# Nanobody mutations against the bacterial UPF0235 protein ENN66_02100

The target was the bacterial UPF0235 protein ENN66_02100.

Target sequence: MSRLWFQENKDGVVFRVHVQPRSSRNRLLGRHGEALKISLTAPPVEGAANRLCREFVAELLGLSKSQVEVVAGLKSRLKTIQVETLSGAELLRRCEIAESLNGCTLMAEAPRRPKAGGNDN

Starting nanobody, numbered sequentially and not by an antibody scheme: QVQLAETGGGLVQPGGARTLSCAASESVSSAYLMGWYRQAPGKPRELVAEILDDGSTYYGDSLKGRFTISRDNAANTVNLQMNNLAPEDTALYYCNAFYEEGDELYEYWGQGTQVTVSS

Computed backbone of the complex, before any changes:
């Protein structure tokens, strides 16, 4: 299972979401590398897509919409998400619950290619 | 098979400045995200700065506004300007990048460059 990247900061925690655009519905698709993978019904580069991303991530994780902000990647399929008042451990638990409820524990995507270099232990 | 190479590390005195550069074997303008991370002995690796394909940036809050990430298309590098360096900035600094191949994003890492701030 791919390891979700996150980093705690003074306001809570940041992590990444990879958006699959132009889907028939908003869905949690599992993991893509170190990011959470979701589908959205809107194109990923418009303001509506960012509002949908915030709302859907909040719904998935059982958070209020005001706790979730897109802090980088507003016009990108790869977005950096700030969650207010949440620890990294709580983020992981909520992501695992969401993945279980959405059937993402099976092979939802192909394995990533190995990273070149491999110099970190 | 993207290769990333960091340069610019070395010994620096407290209060000093340094620019790290990450050269890529592919165009830096085609990367979805390029970022700088650092890892000090006994600490987890932490994000220092990232720049995305839309030009937006994000910085780790421990940096207190002292660092700036930028893309240099002419040199084909992503640079980290570090100012007012202190001993807590001593770490191995890594560059990473996400590139699209097909409809998937793949993550690549450099080997790292050491920055040491002496007392």

All structures and mutation effects were computed from models of the interface, and none was measured experimentally.

## Aspartate 54 to tryptophan

In the binder's CDR2, Asp54 lay against target Gly73 and Lys75 and hydrogen-bonded to the backbone of Leu74 and Lys75. Tryptophan here was predicted to weaken binding severely. No reliable complex emerged, probably because an indole cannot accept backbone hydrogen bonds as a small carboxylate does.

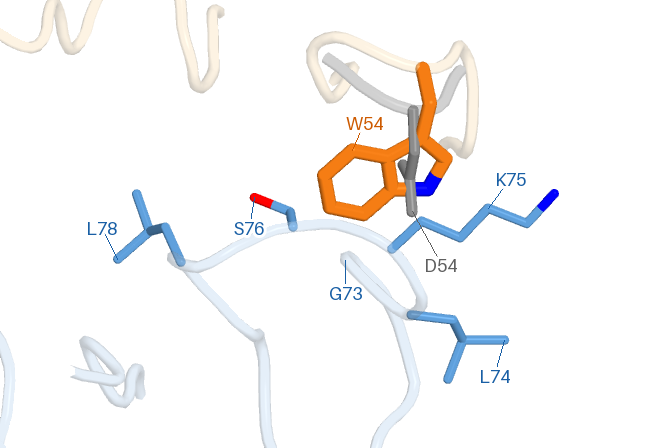
Aspartate 54 to tryptophan, overlaid on the lead's pose near target Gly73 to Ser76, with the old side chain gray, the new one orange and target residues blue. Here and below, any dashes link polar atoms that lie close in one sampled model; a bond that most other predictions lack is treated as absent in the text.

## Leucine 52 to threonine and leucine 105 to tryptophan

Binder Leu52, in CDR2, touched target Ala72. Leu105, in CDR3, rested on target His18 and Leu78, and its backbone hydrogen-bonded to His32. The variant scored far below the current lead, still the starting design. Its pose was uncertain, and this pair alone could not show which mutation was responsible.

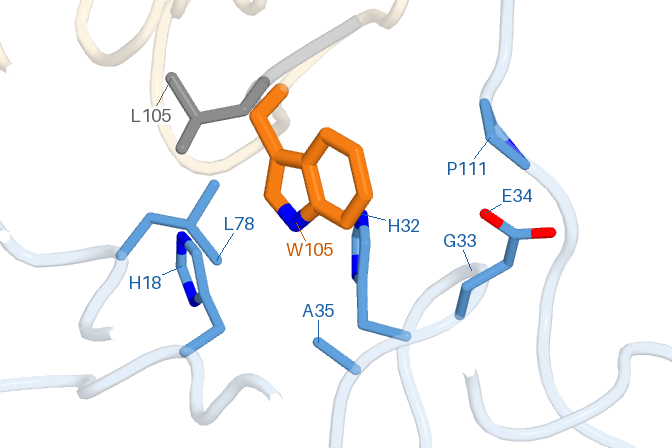
Leucine 105 to tryptophan near target His18, His32 and Leu78.

## Leucine 33 to glutamate and aspartate 54 to glutamine

The binder's CDR1 residue Leu33 sat against target Arg16 and Leu78, while Asp54 held the Leu74–Lys75 backbone. Mutating both was predicted to be strongly deleterious. The binder could not be placed reliably. Either a charge beside Leu78 or a longer, neutral side chain at 54 might have been the cause.

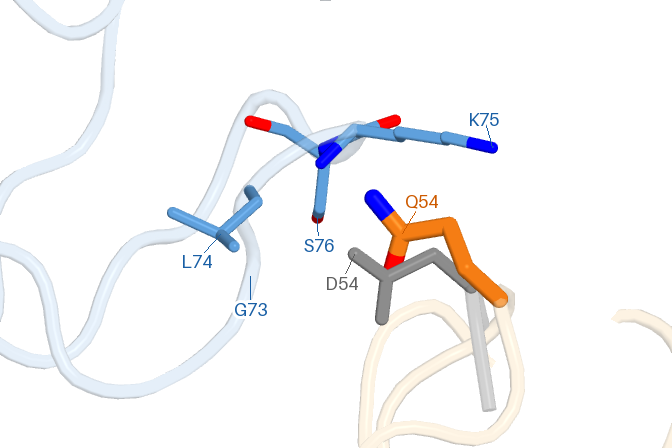
Aspartate 54 to glutamine, overlaid on the lead's pose near target Gly73 to Ser76.

## Leucine 105 to tryptophan

This variant changed only binder Leu105, the neighbor of target His18, His32 and Leu78. The mutation was predicted to be neutral and was not kept. Trp105 lay against both histidines but gave up Leu78 and the backbone hydrogen bond, and binder Glu104 stopped packing on His32, so gains and losses seemed to cancel. This implicated threonine 52 in the earlier pair.

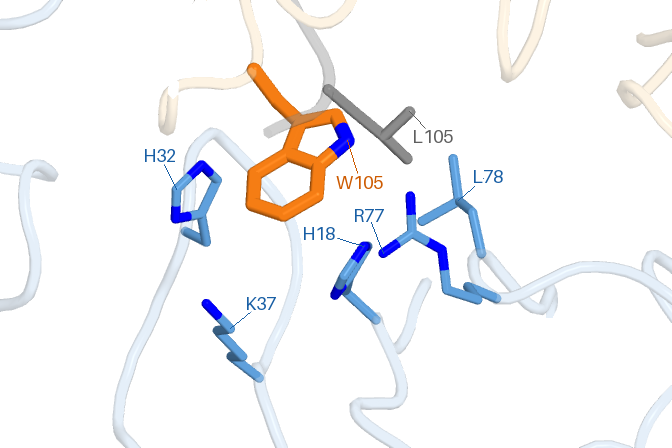
Leucine 105 to tryptophan near target His18, His32 and Leu78.

## Tyrosine 32 to arginine and tyrosine 106 to arginine

Binder Tyr32, in CDR1, leaned on target Arg77 and hydrogen-bonded to it, and Tyr106, in CDR3, lay against target Arg113. The two arginines were predicted to impair binding greatly. No dependable pose was found, plausibly because each put a positive charge next to a target arginine.

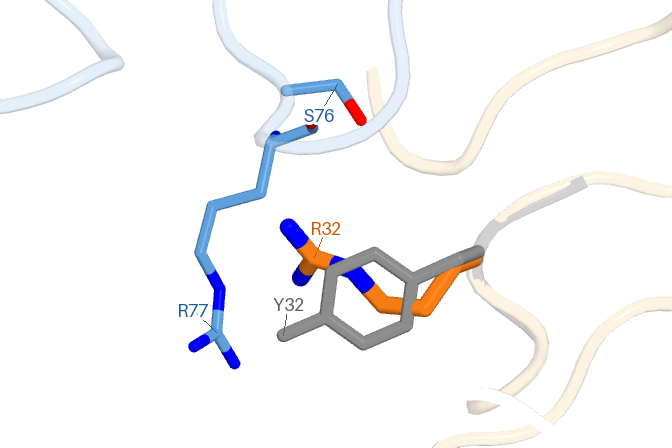
Tyrosine 32 to arginine, overlaid on the lead's pose near target Ser76 and Arg77.

## Aspartate 54 to glutamate and phenylalanine 98 to tyrosine

Binder Asp54 bonded to the backbone of the target's Gly73–Ser76 loop, and Phe98, in CDR3, touched target Leu78. This variant scored well below the current lead and had no trustworthy pose. Glutamate kept the charge but may have reached too far, although the added hydroxyl at 98 could also have been at fault.

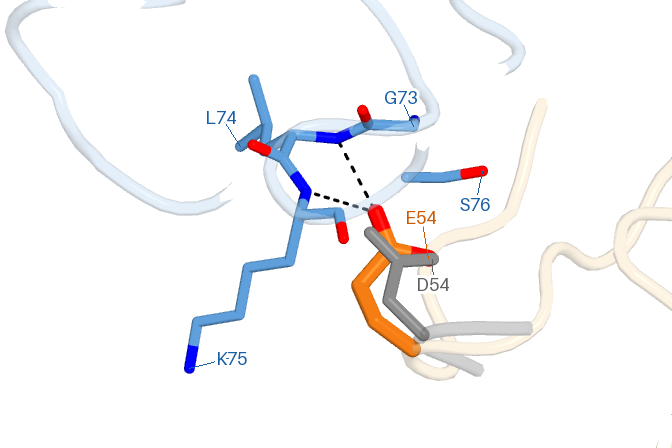
Aspartate 54 to glutamate near target Gly73 to Ser76.

## Leucine 33 to tyrosine

Binder Leu33 contacted two target strand residues, Arg16 and Leu78. Tyrosine in its place was predicted to diminish binding sharply. The modelled complex was unreliable, suggesting that this spot suited a compact aliphatic side chain better than a long ring with a polar tip.

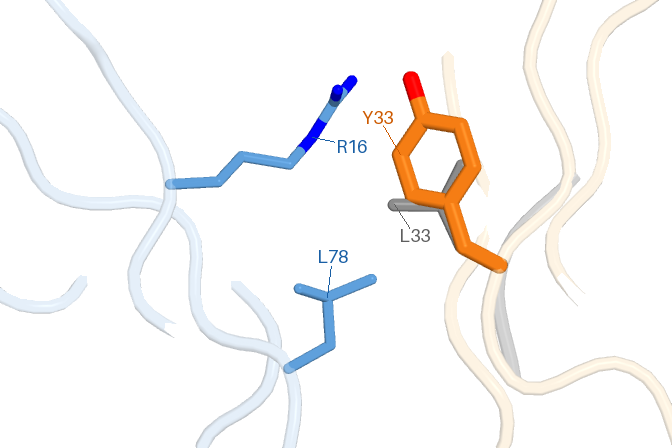
Leucine 33 to tyrosine, overlaid on the lead's pose near target Arg16 and Leu78.

## Glutamate 100 to aspartate and leucine 105 to glutamate

In CDR3, binder Glu100 formed a salt bridge with target Arg77, and Leu105 covered target His18 and Leu78. A large predicted weakening of binding followed, with no well-defined pose. The shorter acid may have fallen short of Arg77, or the charge at 105 may have spoiled a nonpolar contact.

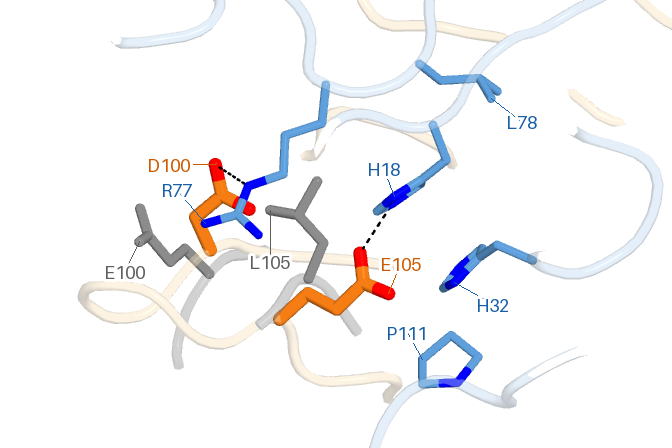
Glutamate 100 to aspartate and leucine 105 to glutamate near target His18, His32, Arg77 and Leu78.

## Glutamate 100 to tyrosine and glutamate 107 to threonine

Binder Glu100 paired with target Arg77, while Glu107, also in CDR3, touched target Lys115 and sat near the like-charged Glu34. Replacing both acids was predicted to be highly deleterious. The pose was again uncertain. Any relief of repulsion was perhaps outweighed by losing attraction to the basic residues.

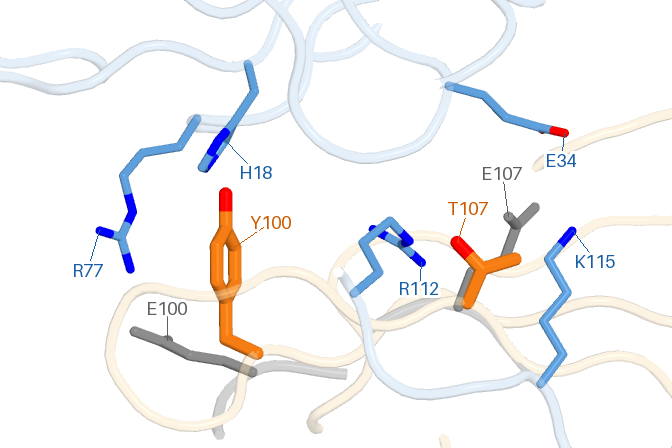
Glutamate 100 to tyrosine and glutamate 107 to threonine, overlaid on the lead's pose near target Glu34, Arg77 and Lys115.

## Tyrosine 32 to isoleucine and leucine 105 to tryptophan

Binder Tyr32 engaged target Arg77, and Leu105 met target His18, His32 and Leu78. Together the mutations were predicted to strengthen binding greatly, and the variant became the current lead.

The binder shifted on the target. Ile32 packed against Leu78, as binder Leu52 now did too. Trp105 lay against target His32, Ala35 and Leu78 and hydrogen-bonded to both the side chain and backbone of His32. Binder Glu100 gained a hydrogen bond to His18, while Phe98 left Leu78 and Glu104 stopped packing on His32.

The likely benefit was a hydrophobic cluster around target Leu78. Since Trp105 alone had been neutral, the gain appeared to need Ile32, either by itself or in cooperation with the tryptophan.

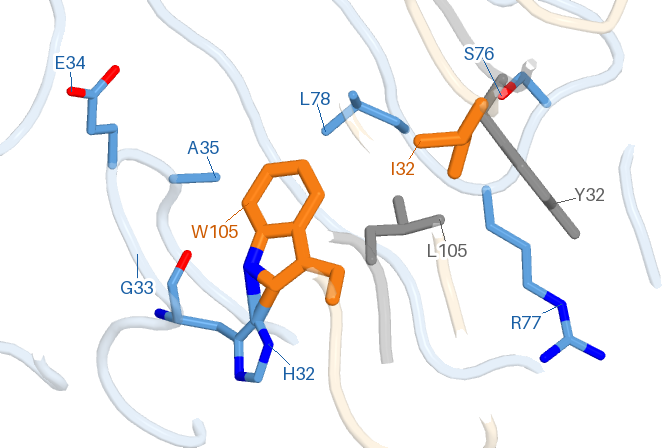
Tyrosine 32 to isoleucine and leucine 105 to tryptophan near target His32, Ala35, Arg77 and Leu78.

## Glutamate 107 to histidine

Binder Glu107 still sat close to the negative charge of target Glu34. With histidine there, the variant scored below the current lead. His107 only grazed target Glu34 and Gly118. Binder Trp109 picked up target Asn121, and Trp105 lost its hydrogen bond to the His32 backbone. These changes did not clearly explain why removing an apparent repulsion was unhelpful.

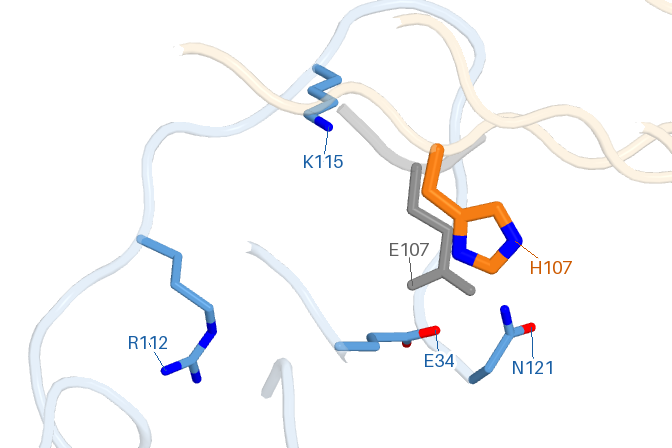
Glutamate 107 to histidine near target Glu34, Arg112, Lys115 and Asn121.

## Aspartate 103 to glycine

Binder Asp103, in CDR3, made only glancing contact with target His32 and Lys37. Glycine was predicted to impair binding severely. It still brushed His32, but binder Glu100 lost its hydrogen bond to His18, Trp105 its bond to the His32 backbone, and Ser56 its contact with Ala72. Such scattered losses suggested that glycine had loosened the loop.

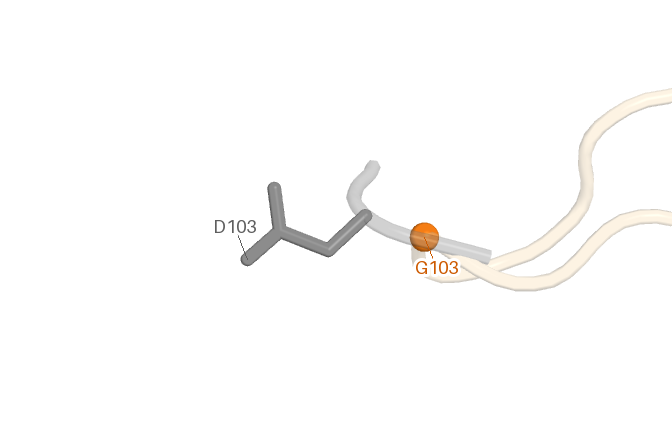
Aspartate 103 to glycine, with no target residue close enough to be drawn.

## Leucine 52 to threonine and tyrosine 106 to asparagine

Binder Leu52 now touched target Leu78, and Tyr106 lay against target Arg113 and Lys115. These smaller, polar replacements were predicted to diminish binding greatly, and no reliable pose remained. Threonine may have removed useful hydrophobic surface, consistent with its earlier appearance, but asparagine's share was unknown.

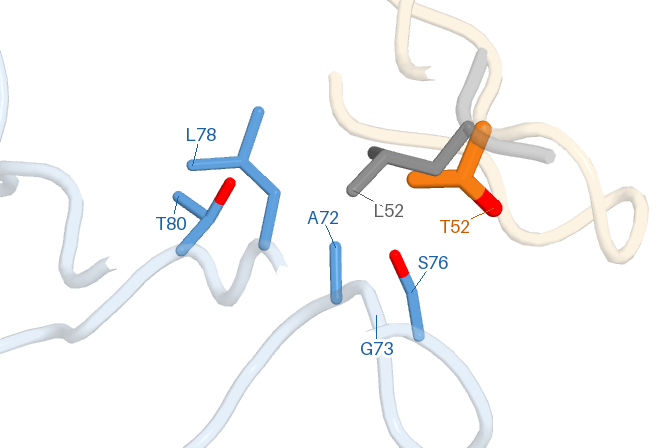
Leucine 52 to threonine, overlaid on the lead's pose near target Ala72, Leu78 and Thr80.

## Glutamate 104 to valine and tyrosine 106 to threonine

Binder Glu104 skimmed target His32, while Tyr106 rested on target Arg113 and Lys115. The variant scored far below the current lead. Val104 remained marginal and Thr106 found no lasting partner. Binder Glu100 and Trp105 lost their hydrogen bonds to His18 and the His32 backbone, respectively. Losing the ring, or adding two β-branched residues around Trp105, may have unsettled CDR3.

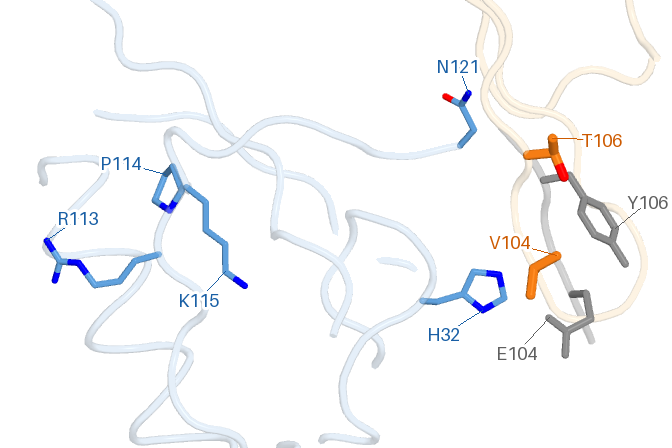
Glutamate 104 to valine and tyrosine 106 to threonine near target His32, Arg113 and Lys115.

## Serine 56 to glutamine and tyrosine 106 to lysine

In CDR2, binder Ser56 touched target Ala72 and hydrogen-bonded to the Gly73 backbone, while Tyr106 in CDR3 contacted Arg113 and Lys115. The pair was predicted to be very deleterious and gave no dependable complex. Glutamine may have been too long for that close contact, and lysine may have repelled its basic neighbors.

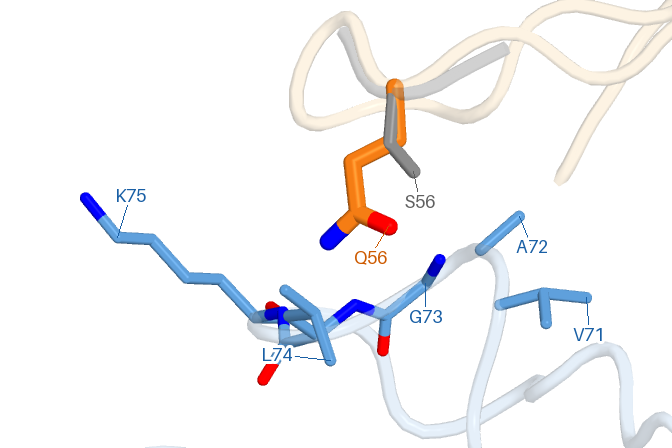
Serine 56 to glutamine, overlaid on the lead's pose near target Ala72 and Gly73.

## Aspartate 54 to asparagine and glutamate 107 to aspartate

Binder Asp54 held the backbone of target Leu74 and Lys75, and Glu107 lay near target Glu34. Binding was predicted to weaken drastically, and the pose became uncertain. Asparagine matched aspartate's size but swapped an accepting oxygen for a donor and lost the charge. That could explain the result, though the mutation at 107 could not be excluded.

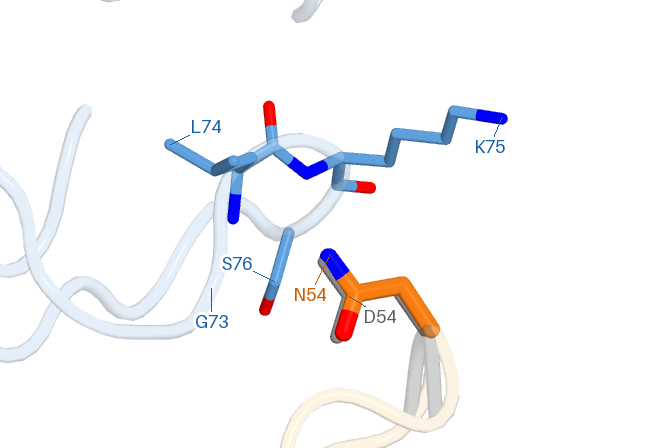
Aspartate 54 to asparagine, overlaid on the lead's pose near target Gly73 to Ser76.

## Phenylalanine 98 to alanine

Since the shift in pose, binder Phe98 had only brushed target Arg16 and Glu34. Alanine was predicted to boost binding, and this variant became the current lead. Ala98 had no persistent target contact, but binder Leu52 regained Ala72. Removing an underused ring may have let the binder settle better. Trp105 lost its bond to the His32 backbone here too, so that bond was apparently dispensable.

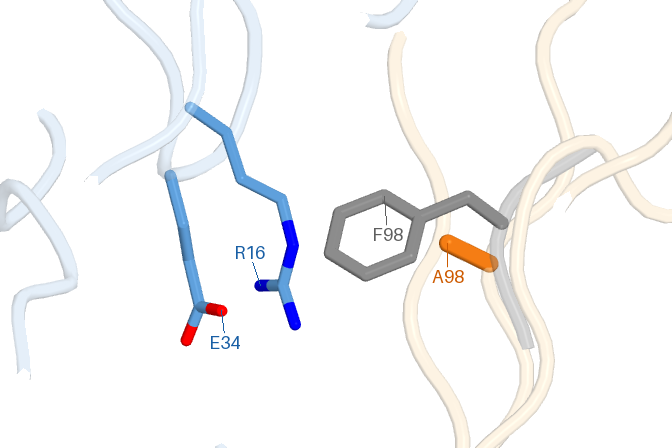
Phenylalanine 98 to alanine near target Arg16 and Glu34.

## Aspartate 53 to glycine

Binder Asp53, in CDR2, hydrogen-bonded to target Ser76. The glycine variant scored below the current lead. Gly53 made no sustained contact, so the cost probably came from the missing hydrogen bond, perhaps with added loop flexibility.

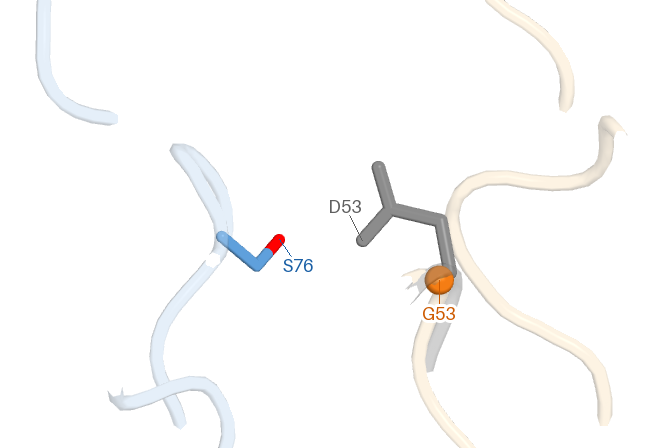
Aspartate 53 to glycine near target Ser76.

## Aspartate 54 to tyrosine

Binder Asp54 by now lay against target Gly73, Lys75 and Ser76 and hydrogen-bonded to the backbone of Leu74, Lys75 and Ser76. Tyrosine was predicted to impair binding heavily. The pose shifted, and Tyr54 touched only Lys75, with none of the hydrogen bonds. As with the other replacements here, the target loop seemed to need a short carboxylate.

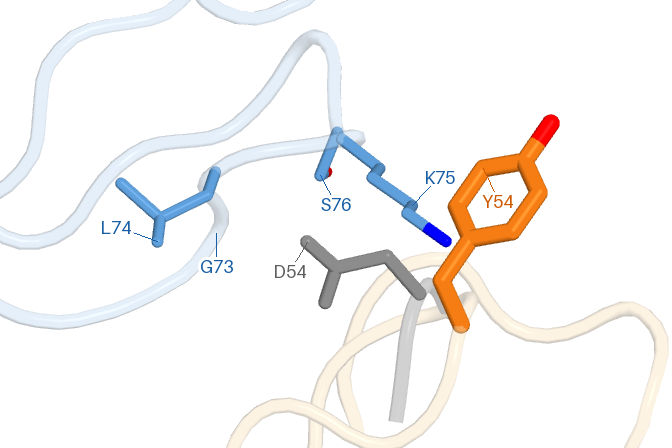
Aspartate 54 to tyrosine near target Gly73 to Ser76.

## The resulting design and what the target wants

The best design carried tyrosine 32 to isoleucine, phenylalanine 98 to alanine and leucine 105 to tryptophan. It scored far above the starting nanobody, and its interface was predicted with confidence.

Final sequence: QVQLAETGGGLVQPGGARTLSCAASESVSSAILMGWYRQAPGKPRELVAEILDDGSTYYGDSLKGRFTISRDNAANTVNLQMNNLAPEDTALYYCNAAYEEGDEWYEYWGQGTQVTVSS

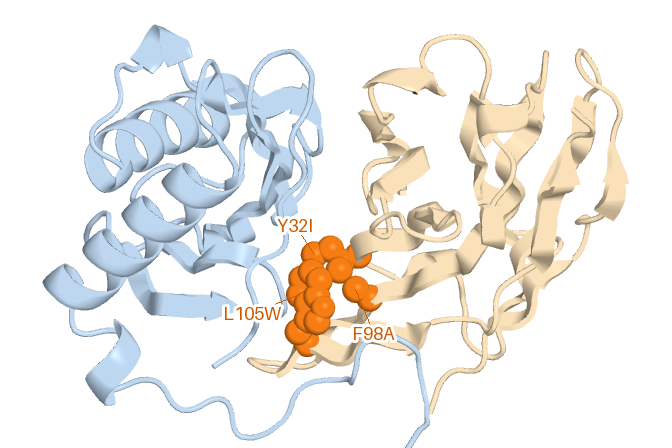
The whole final complex, with the target pale blue, the binder pale orange and side chains that differ from the start as orange spheres.

The predictions favored a hydrophobic cluster on target Leu78, made of binder Ile32, Leu33, Leu52 and Trp105, with a small residue at 98. They also favored a short carboxylate at binder 54 facing the Leu74–Ser76 backbone. Every variant that replaced Asp54 scored far lower, although only tryptophan and tyrosine were tested alone. Beside it, Asp53 bonded to target Ser76 and Ser56 to the Gly73 backbone.

Binder Glu100 hydrogen-bonded to target His18 and His32 in the final model. Other contacts came from positions that were never mutated: binder Glu50 and Tyr37 engaged target Arg16, Tyr58 met Asn9, Val14 and Val71, Leu47 met Trp5 and Gln7, and Asp61 met Asn9 and Lys10.

The predictions argued against tyrosine at binder 33, glycine at 53 or 103, and histidine at 107. On the weaker evidence of paired mutations, they also disfavored polar residues in the Leu78 cluster, positive charges facing the target's arginines, and replacing Tyr106. Sparse contact was a poor guide to what could be trimmed, since shrinking Phe98 was predicted to be beneficial and shrinking Asp103 strongly deleterious.